# Substitutions in a minibinder against a YlbF family regulator

The target was a YlbF family regulator from Eubacteriales.

Target sequence: MELLMNTQKECQQLEVYGEYLKKIPELLKQLETVEKMYQKAVLEEAMLKDKPLDNHSVQLYAERLRRIKEQCEIRSADICQQCTLILELKSQIEAESSVLKALQE

Starting binder sequence: MSRATRAQLRAADELEDRFLEFELQREQQAQIDRLRARGASPRAVRRAERRARRQRREFRRSRREENEARREELDR

The two are predicted to dock like this:
């Protein structure tokens, strides 16, 4: 009885794993985009350090760069939530593979 | 384990590496921003930036080595 229920649960987990793993290419693309936007904003901020602080256009551009960095942090947190679940599932697959291999000996 | 499953696990490794490095980068940038706010000299900031880049290179190398070892274990 419990053996049959455990087998059913494992099949359902494998289906869930497969669906999440299919999302990885899109998540990699999203993270790369966020990383590039963040790096660009950091570089442009550094270039503004030598500009006059009382220049209104410089102040507006610096504020825009800070907002871009903030948006990157927010988007990264969303990706992190999805990555955490996928990485947890990866660990479960790897651990189950090792146990099954040991049992077959 | 199937070839498709191994490919998906490798992609998960890449995702994990990229995410962890970006988290490290953001934490390093926050530390650099705090140094600037405290009035640290430009030289001290540049030194911190060089250290951060070195740490990220070491992180990438360590992750590659760990991932390769794990893949070899799964293939035995």

All structures and effects on binding described here were computed predictions, plausible but never measured.

## Tryptophan for Leu15

Tryptophan in place of Leu15, in the binder's first helix, was expected to reduce affinity. Leucine had nestled among the target's Ile24, Leu27, Leu28 and Cys83, whereas the variant could not be placed reliably. The bulky indole may not have fitted this hydrophobic patch. The starting design remained the incumbent, the best design so far.

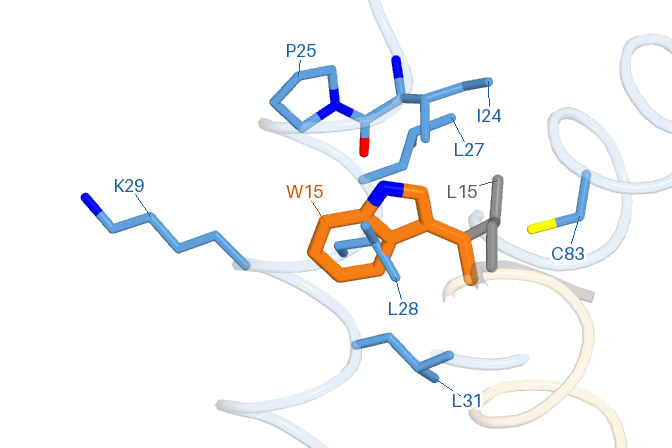
Tryptophan (orange) in place of binder Leu15 (gray), overlaid on the earlier pose, with target residues including Ile24, Leu27, Leu28 and Cys83 in blue. These views use one predicted model apiece and draw its polar contacts as dashes; the discussion ignores those that don't recur across predictions.

## Valine for Phe19, methionine for Gln25

Together, valine in place of Phe19 and methionine in place of Gln25 were expected to enhance affinity, and this first-helix variant became the incumbent. Valine preserved the contact with target Cys80. Glutamine had only grazed target Gln39, while methionine lay against both Gln39 and Tyr38, and binder Arg18 gained contact with target Leu28. Methionine's flexible, nonpolar chain suits an aromatic neighbour, but neither substitution could be credited separately.

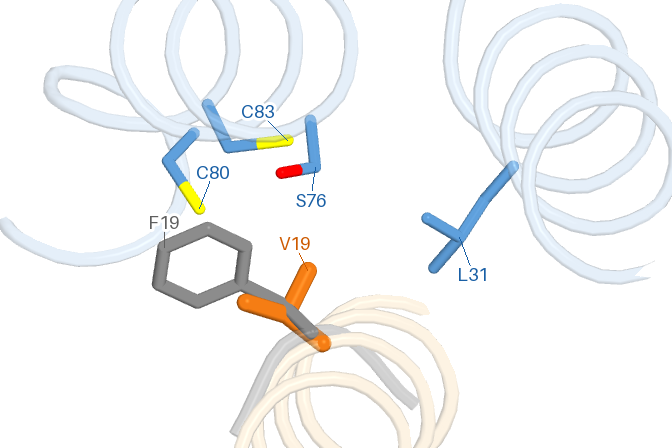
Valine in place of binder Phe19, with target Leu31, Ser76, Cys80 and Cys83.

## Tyrosine for Glu16

With tyrosine in place of the binder's Glu16, expected affinity hardly moved. The ring kept contact with target Leu87 and added Cys83, but gave up glutamate's salt bridge to Lys90. Nearby, binder Leu9 and Ala12 lost some packing. Gains and losses may have cancelled, and the incumbent stayed.

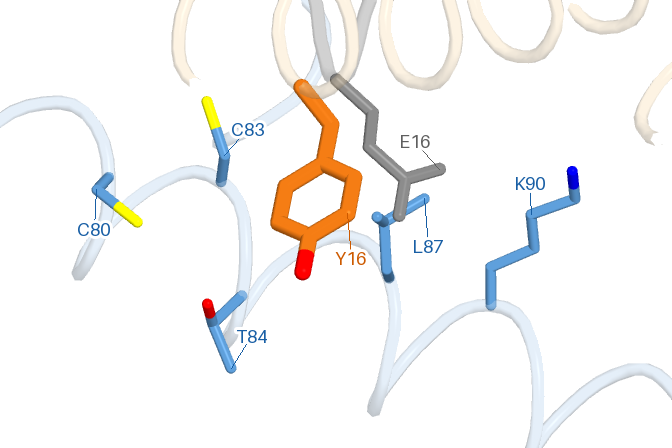
Tyrosine in place of binder Glu16, with target Cys83, Leu87 and Lys90.

## Tyrosine for Asp13

Tyrosine in place of Asp13, in the binder's first helix, was expected to enhance affinity and was carried forward. Aspartate had formed a salt bridge with target Lys90 but also sat near the negatively charged Glu94. Tyrosine rested on target Leu87 instead, while binder Glu16 gained contact with target Cys83 and lost its own bridge to Lys90. New packing and relief from repulsion may have outweighed the lost charge pairs.

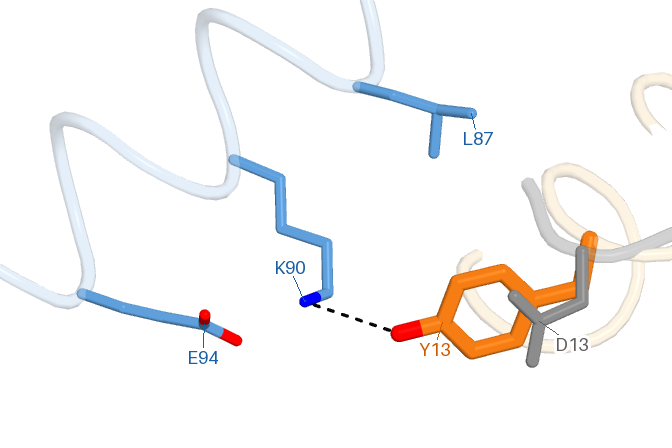
Tyrosine in place of binder Asp13, with target Leu87, Lys90 and Glu94.

## Phenylalanine for Gln8, aspartate for Tyr13

The next variant put phenylalanine in place of Gln8 and aspartate back in place of Tyr13, a pairing expected to enhance affinity. It became the incumbent. Glutamine had touched target Leu21; in a shifted pose, phenylalanine settled among target Tyr17, Tyr20, Ile24, Ile86, Leu89, Lys90 and Ile93. Binder Asp13 traded tyrosine's contact with target Leu87 for the earlier salt bridge to Lys90.

Only Phe8 distinguished this variant from the incumbent that preceded Tyr13, so the predicted gain over that design belonged to phenylalanine, probably because it filled a largely hydrophobic pocket.

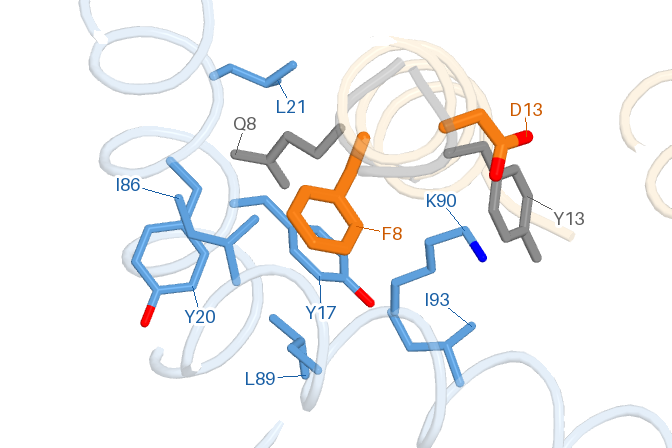
Phenylalanine in place of binder Gln8 and aspartate in place of Tyr13, with the old binder overlaid on the new pose beside target Tyr17, Tyr20, Ile86, Lys90 and Ile93.

## Tyrosines for Thr5 and Phe22

No appreciable change in affinity was expected from tyrosine in place of both Thr5 and Phe22, and neither was kept. Binder Tyr5 touched target Tyr17 as threonine had. Binder Tyr22 added a hydrogen bond to target Ser76 but lost phenylalanine's contacts with Val34 and Tyr38, possibly an even trade. A new salt bridge between binder Arg26 and target Glu73 brought no evident net benefit.

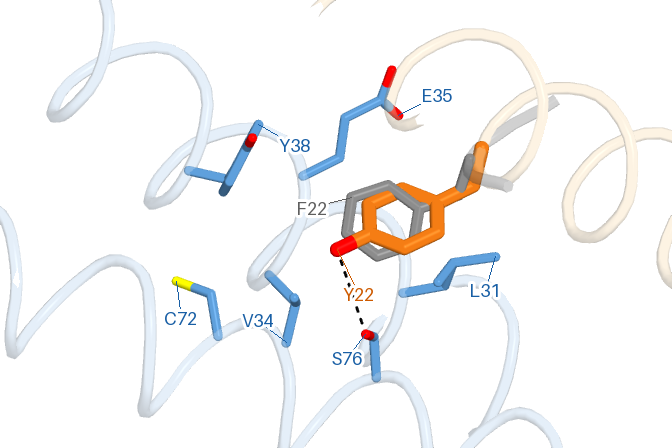
Tyrosine in place of binder Phe22, with target Leu31, Val34, Glu35, Tyr38 and Ser76.

## Tyrosine for Arg18, asparagine for Arg36

Tyrosine in place of Arg18, with asparagine in place of Arg36, left expected affinity about level. Binder Tyr18 replaced the salt bridge to target Glu35 with a hydrogen bond and extended its packing from Leu28 to Leu31 and Glu32, perhaps in compensation. Binder position 36 remained at the fringe, near target Lys49. The incumbent stood.

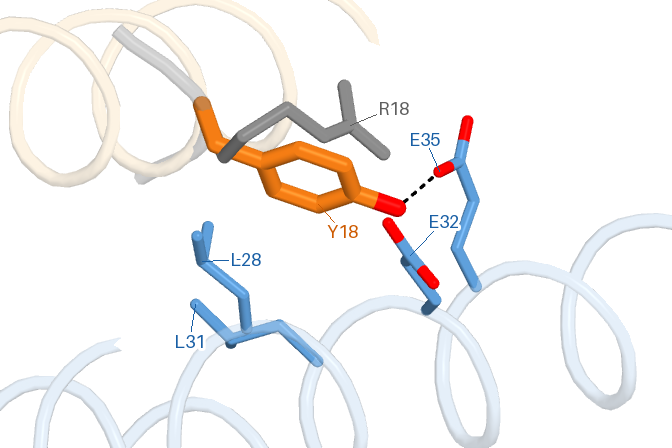
Tyrosine in place of binder Arg18, with target Leu28, Leu31, Glu32 and Glu35.

## Leucine for Phe8

Leucine in place of the binder's Phe8 was expected neither to enhance nor to reduce affinity. It met target Tyr17, Leu21 and Leu89, reaching less of the pocket than the ring had. A smaller hydrophobic side chain apparently sufficed, although Phe8 was retained.

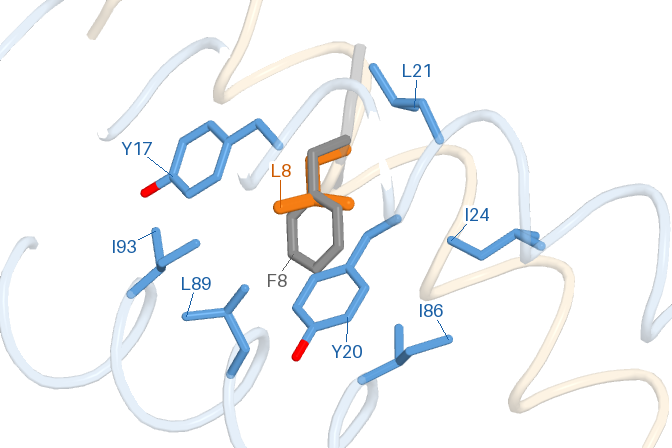
Leucine in place of binder Phe8, with target Tyr17, Tyr20, Leu21 and Leu89.

## Lysine for Arg76

At the binder's C-terminus, lysine in place of Arg76 made little difference to expected affinity and was not adopted. Arginine had made a backbone hydrogen bond to target Lys101 while bringing like charges close. Lysine only brushed that residue, so an attraction and a repulsion may have disappeared together.

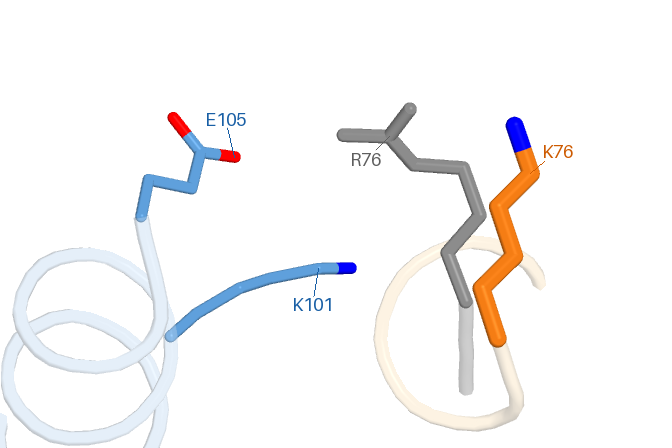
Lysine in place of binder Arg76, with target Lys101 and Glu105.

## Tyrosine for Ala4, asparagine for Arg26

Affinity was expected to hold steady with tyrosine in place of Ala4 and asparagine in place of Arg26. Near the start of the first helix, tyrosine reached target Glu10, Gln13 and Leu14, where alanine had made scant contact. The shorter asparagine largely withdrew from target Tyr38. These effects may have offset each other, and the incumbent was unchanged.

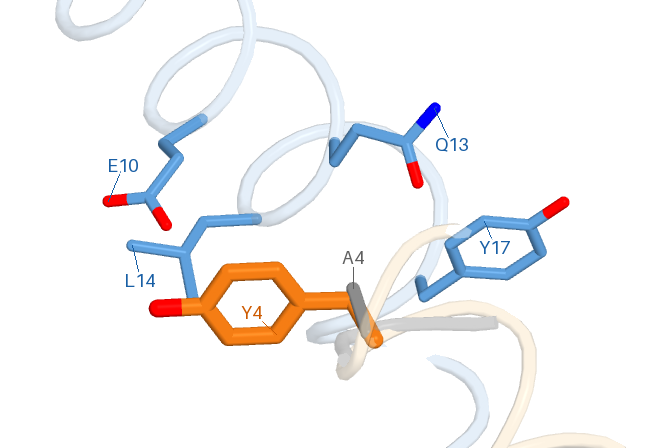
Tyrosine in place of binder Ala4, with target Glu10, Gln13, Leu14 and Tyr17.

## Alanine for Val19

A variant with alanine in place of Val19 roughly matched the incumbent in expected affinity. Valine had pressed against target Cys80, whereas alanine scarcely reached Cys80 or Leu31, suggesting that this packing contributed little. Valine stayed.

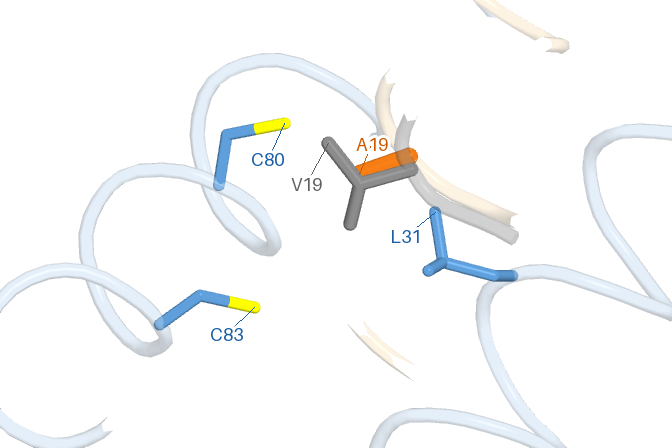
Alanine in place of binder Val19, with target Leu31, Cys80 and Cys83.

## Tryptophan for Leu15, leucine for Glu23

Combining tryptophan in place of Leu15 with leucine in place of Glu23 was expected to reduce affinity greatly. Both were discarded. Close packing against target Ile24, Leu27, Leu28, Cys83 and Ile86 gave way to tryptophan's glancing contact with Ile24 and Leu28, and binder Arg18 lost its salt bridge to target Glu35. Binder position 23 lost its faint contact with target Cys80. Tryptophan was the likelier cause, given its earlier result alone, though leucine may have contributed.

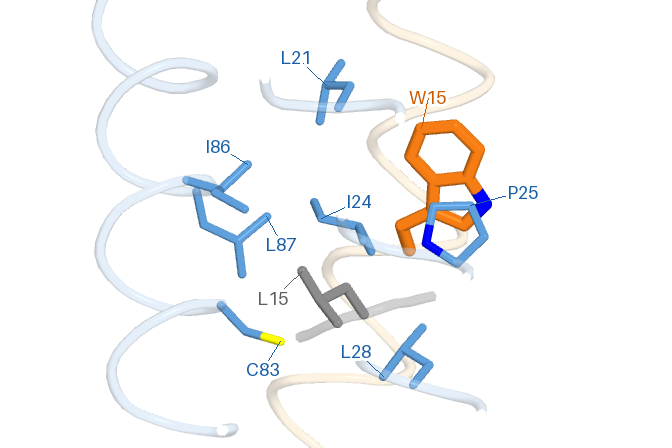
Tryptophan in place of binder Leu15, with target Ile24, Leu28, Cys83 and Ile86.

## Tryptophan for Asp75

Tryptophan in place of Asp75, at the end of the binder's second helix, was expected to leave affinity much as it was. Aspartate had skimmed target Lys101, and the indole found no lasting partner, so its nonpolar surface probably went unused. The substitution was dropped.

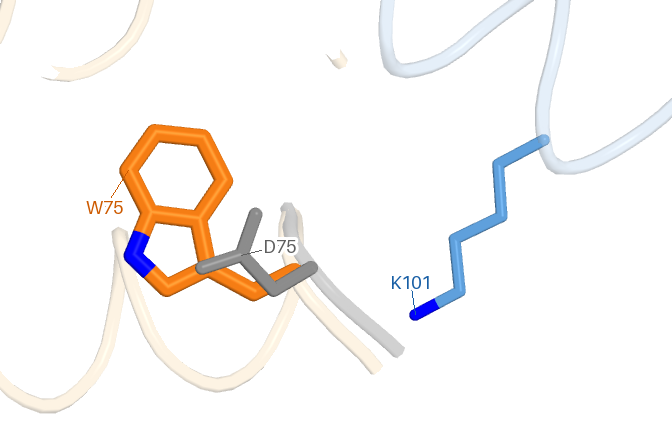
Tryptophan in place of binder Asp75, with target Lys101.

## Tryptophan for Phe8, aspartate for Leu74

Reduced affinity was expected from tryptophan in place of Phe8 together with aspartate in place of Leu74, so the incumbent remained. Tryptophan stayed in the pocket and hydrogen-bonded to the backbone of target Tyr17, gaining Leu21 but losing Tyr20 and Ile24. Binder position 74 made only marginal contact before and after. Either a crowded pocket or the new charge on the second helix could have been responsible.

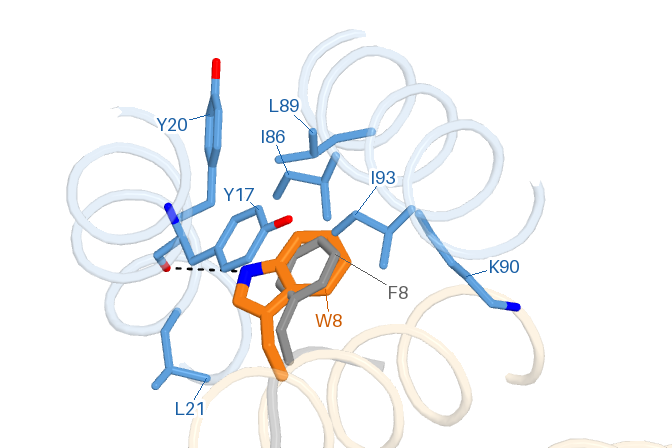
Tryptophan in place of binder Phe8, with target Tyr17, Tyr20, Leu21 and Ile93.

## Lysine for Glu14

Lysine in place of the binder's Glu14 was essentially neutral for expected affinity and was not kept. Contact with target Leu28 loosened, but neither side chain formed a salt bridge with the target, which may explain why reversing the charge mattered little.

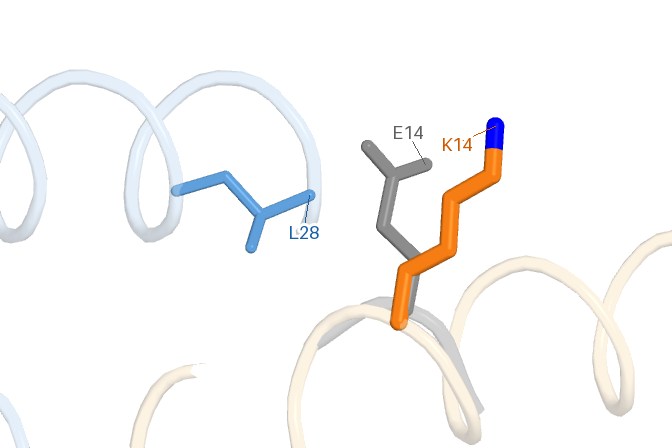
Lysine in place of binder Glu14, with target Leu28.

## Serine for Arg36

Expected affinity barely changed with serine in place of Arg36, late in the binder's first helix. Arginine had lightly touched target Ala46 and Lys49, and serine grazed only Lys49. The position seemed too peripheral to matter, and the incumbent kept arginine.

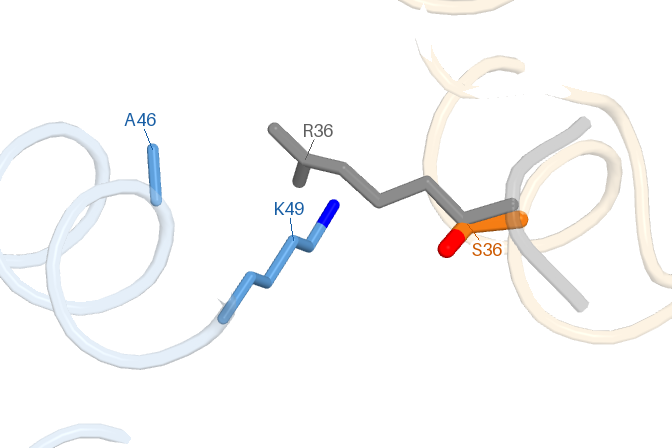
Serine in place of binder Arg36, with target Ala46 and Lys49.

## Lysine for Leu15

Lysine in place of the binder's Leu15 was expected to reduce affinity and was rejected. The pose shifted, and lysine lay against target Leu21, Ile24 and Pro25, away from Leu27, Leu28, Cys83 and Ile86. Binder Phe8 also lost target Tyr20 and Ile86. The cost of burying a charge in leucine's hydrophobic site plausibly drove the rearrangement.

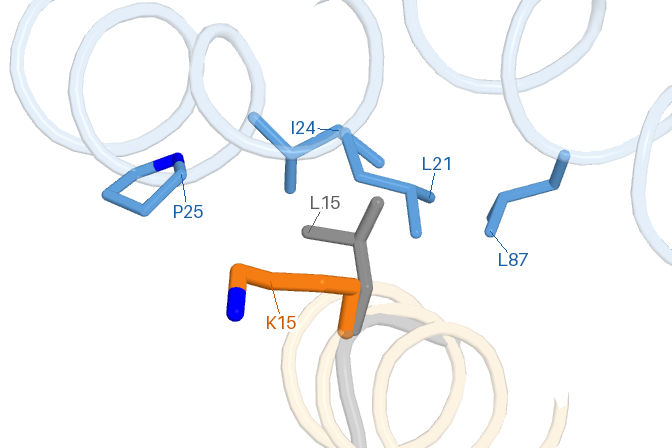
Lysine in place of binder Leu15, with the old binder overlaid on the new pose beside target Leu21, Ile24, Pro25 and Leu87.

## Tryptophan for Phe8, histidine for Met25

Tryptophan in place of Phe8, paired with histidine in place of Met25, was expected to reduce affinity sharply. Neither was carried forward. Tryptophan kept most pocket contacts and again bonded to the backbone of target Tyr17, so its contacts offered little explanation. The more polar histidine retained target Gln39 but lost methionine's packing against Glu35 and Tyr38. That loss may have mattered, but neither substitution was tested alone.

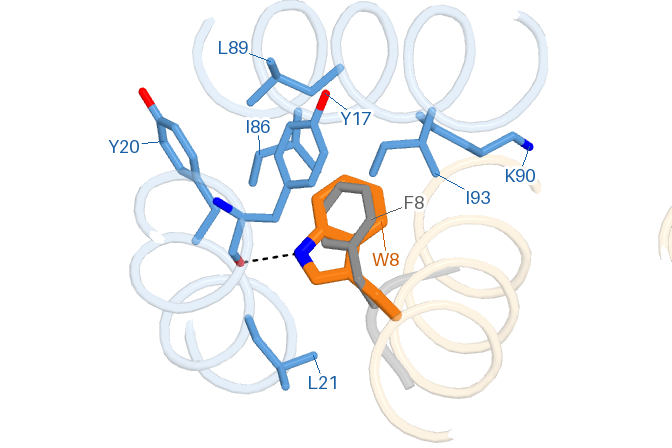
Tryptophan in place of binder Phe8, with target Tyr17, Leu21, Ile86, Leu89 and Ile93.

## Lysine for Arg70, threonine for Glu73

In the binder's second helix, lysine in place of Arg70 and threonine in place of Glu73 were expected to have little effect on affinity. Lysine preserved both the salt bridge to target Glu94 and the unfavorable proximity to Lys90. Threonine kept the backbone hydrogen bond to target Lys101 and added some packing there. The chemistry was largely conserved, and the incumbent stayed.

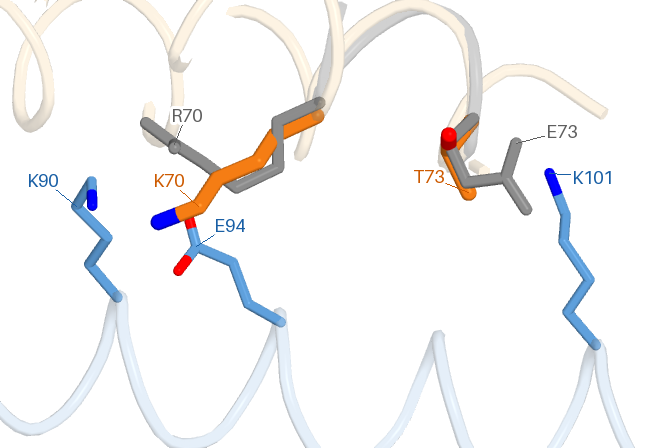
Lysine in place of binder Arg70 and threonine in place of Glu73, with target Lys90, Glu94 and Lys101.

## Phe8, Val19 and Met25 together

The best design carried phenylalanine in place of Gln8, valine in place of Phe19 and methionine in place of Gln25. Together these were expected to enhance affinity greatly over the start, and the interface was predicted with confidence.

Final binder sequence: MSRATRAFLRAADELEDRVLEFELMREQQAQIDRLRARGASPRAVRRAERRARRQRREFRRSRREENEARREELDR

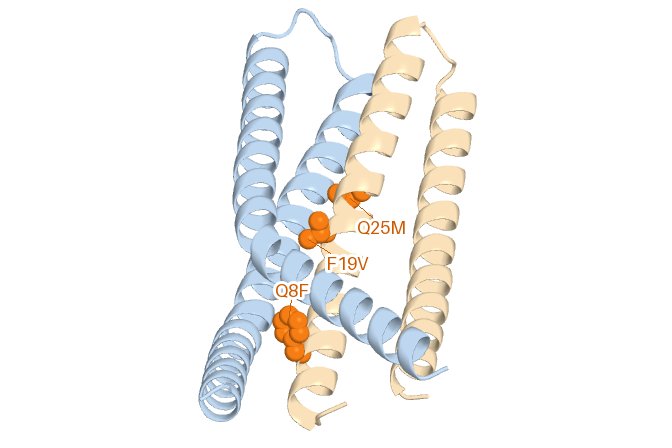
The final complex, with the target pale blue, the binder pale orange and the side chains that differ from the start as orange spheres.

The predictions favored a binder whose first helix laid moderately sized hydrophobic side chains along the target's helices. Binder position 8 suited phenylalanine or leucine, in the pocket around target Tyr17 and Leu89. Position 15 did best with leucine, against target Ile24, Leu27, Leu28, Cys83 and Ile86. Farther along, position 22 carried an aromatic ring near target Leu31 and Ser76, and position 25 a methionine against target Tyr38, although neither was varied alone. Valine or alanine sufficed at position 19.

Salt bridges bordered this core, linking binder Asp13 and Glu16 to target Lys90, binder Arg18 to target Glu35, binder Asp33 to target Lys69, and binder Arg70 to target Glu94. Some appeared exchangeable for packing, and tyrosine at position 13 improved predicted affinity but was never combined with Phe8.

The predictions argued against large bulk or a positive charge at binder position 15. Less certainly, they disfavored tryptophan at 8, histidine at 25 and aspartate at 74, which were seen only in paired substitutions. The changes tried at the binder's peripheral positions 14, 36, 75 and 76 offered no expected gain.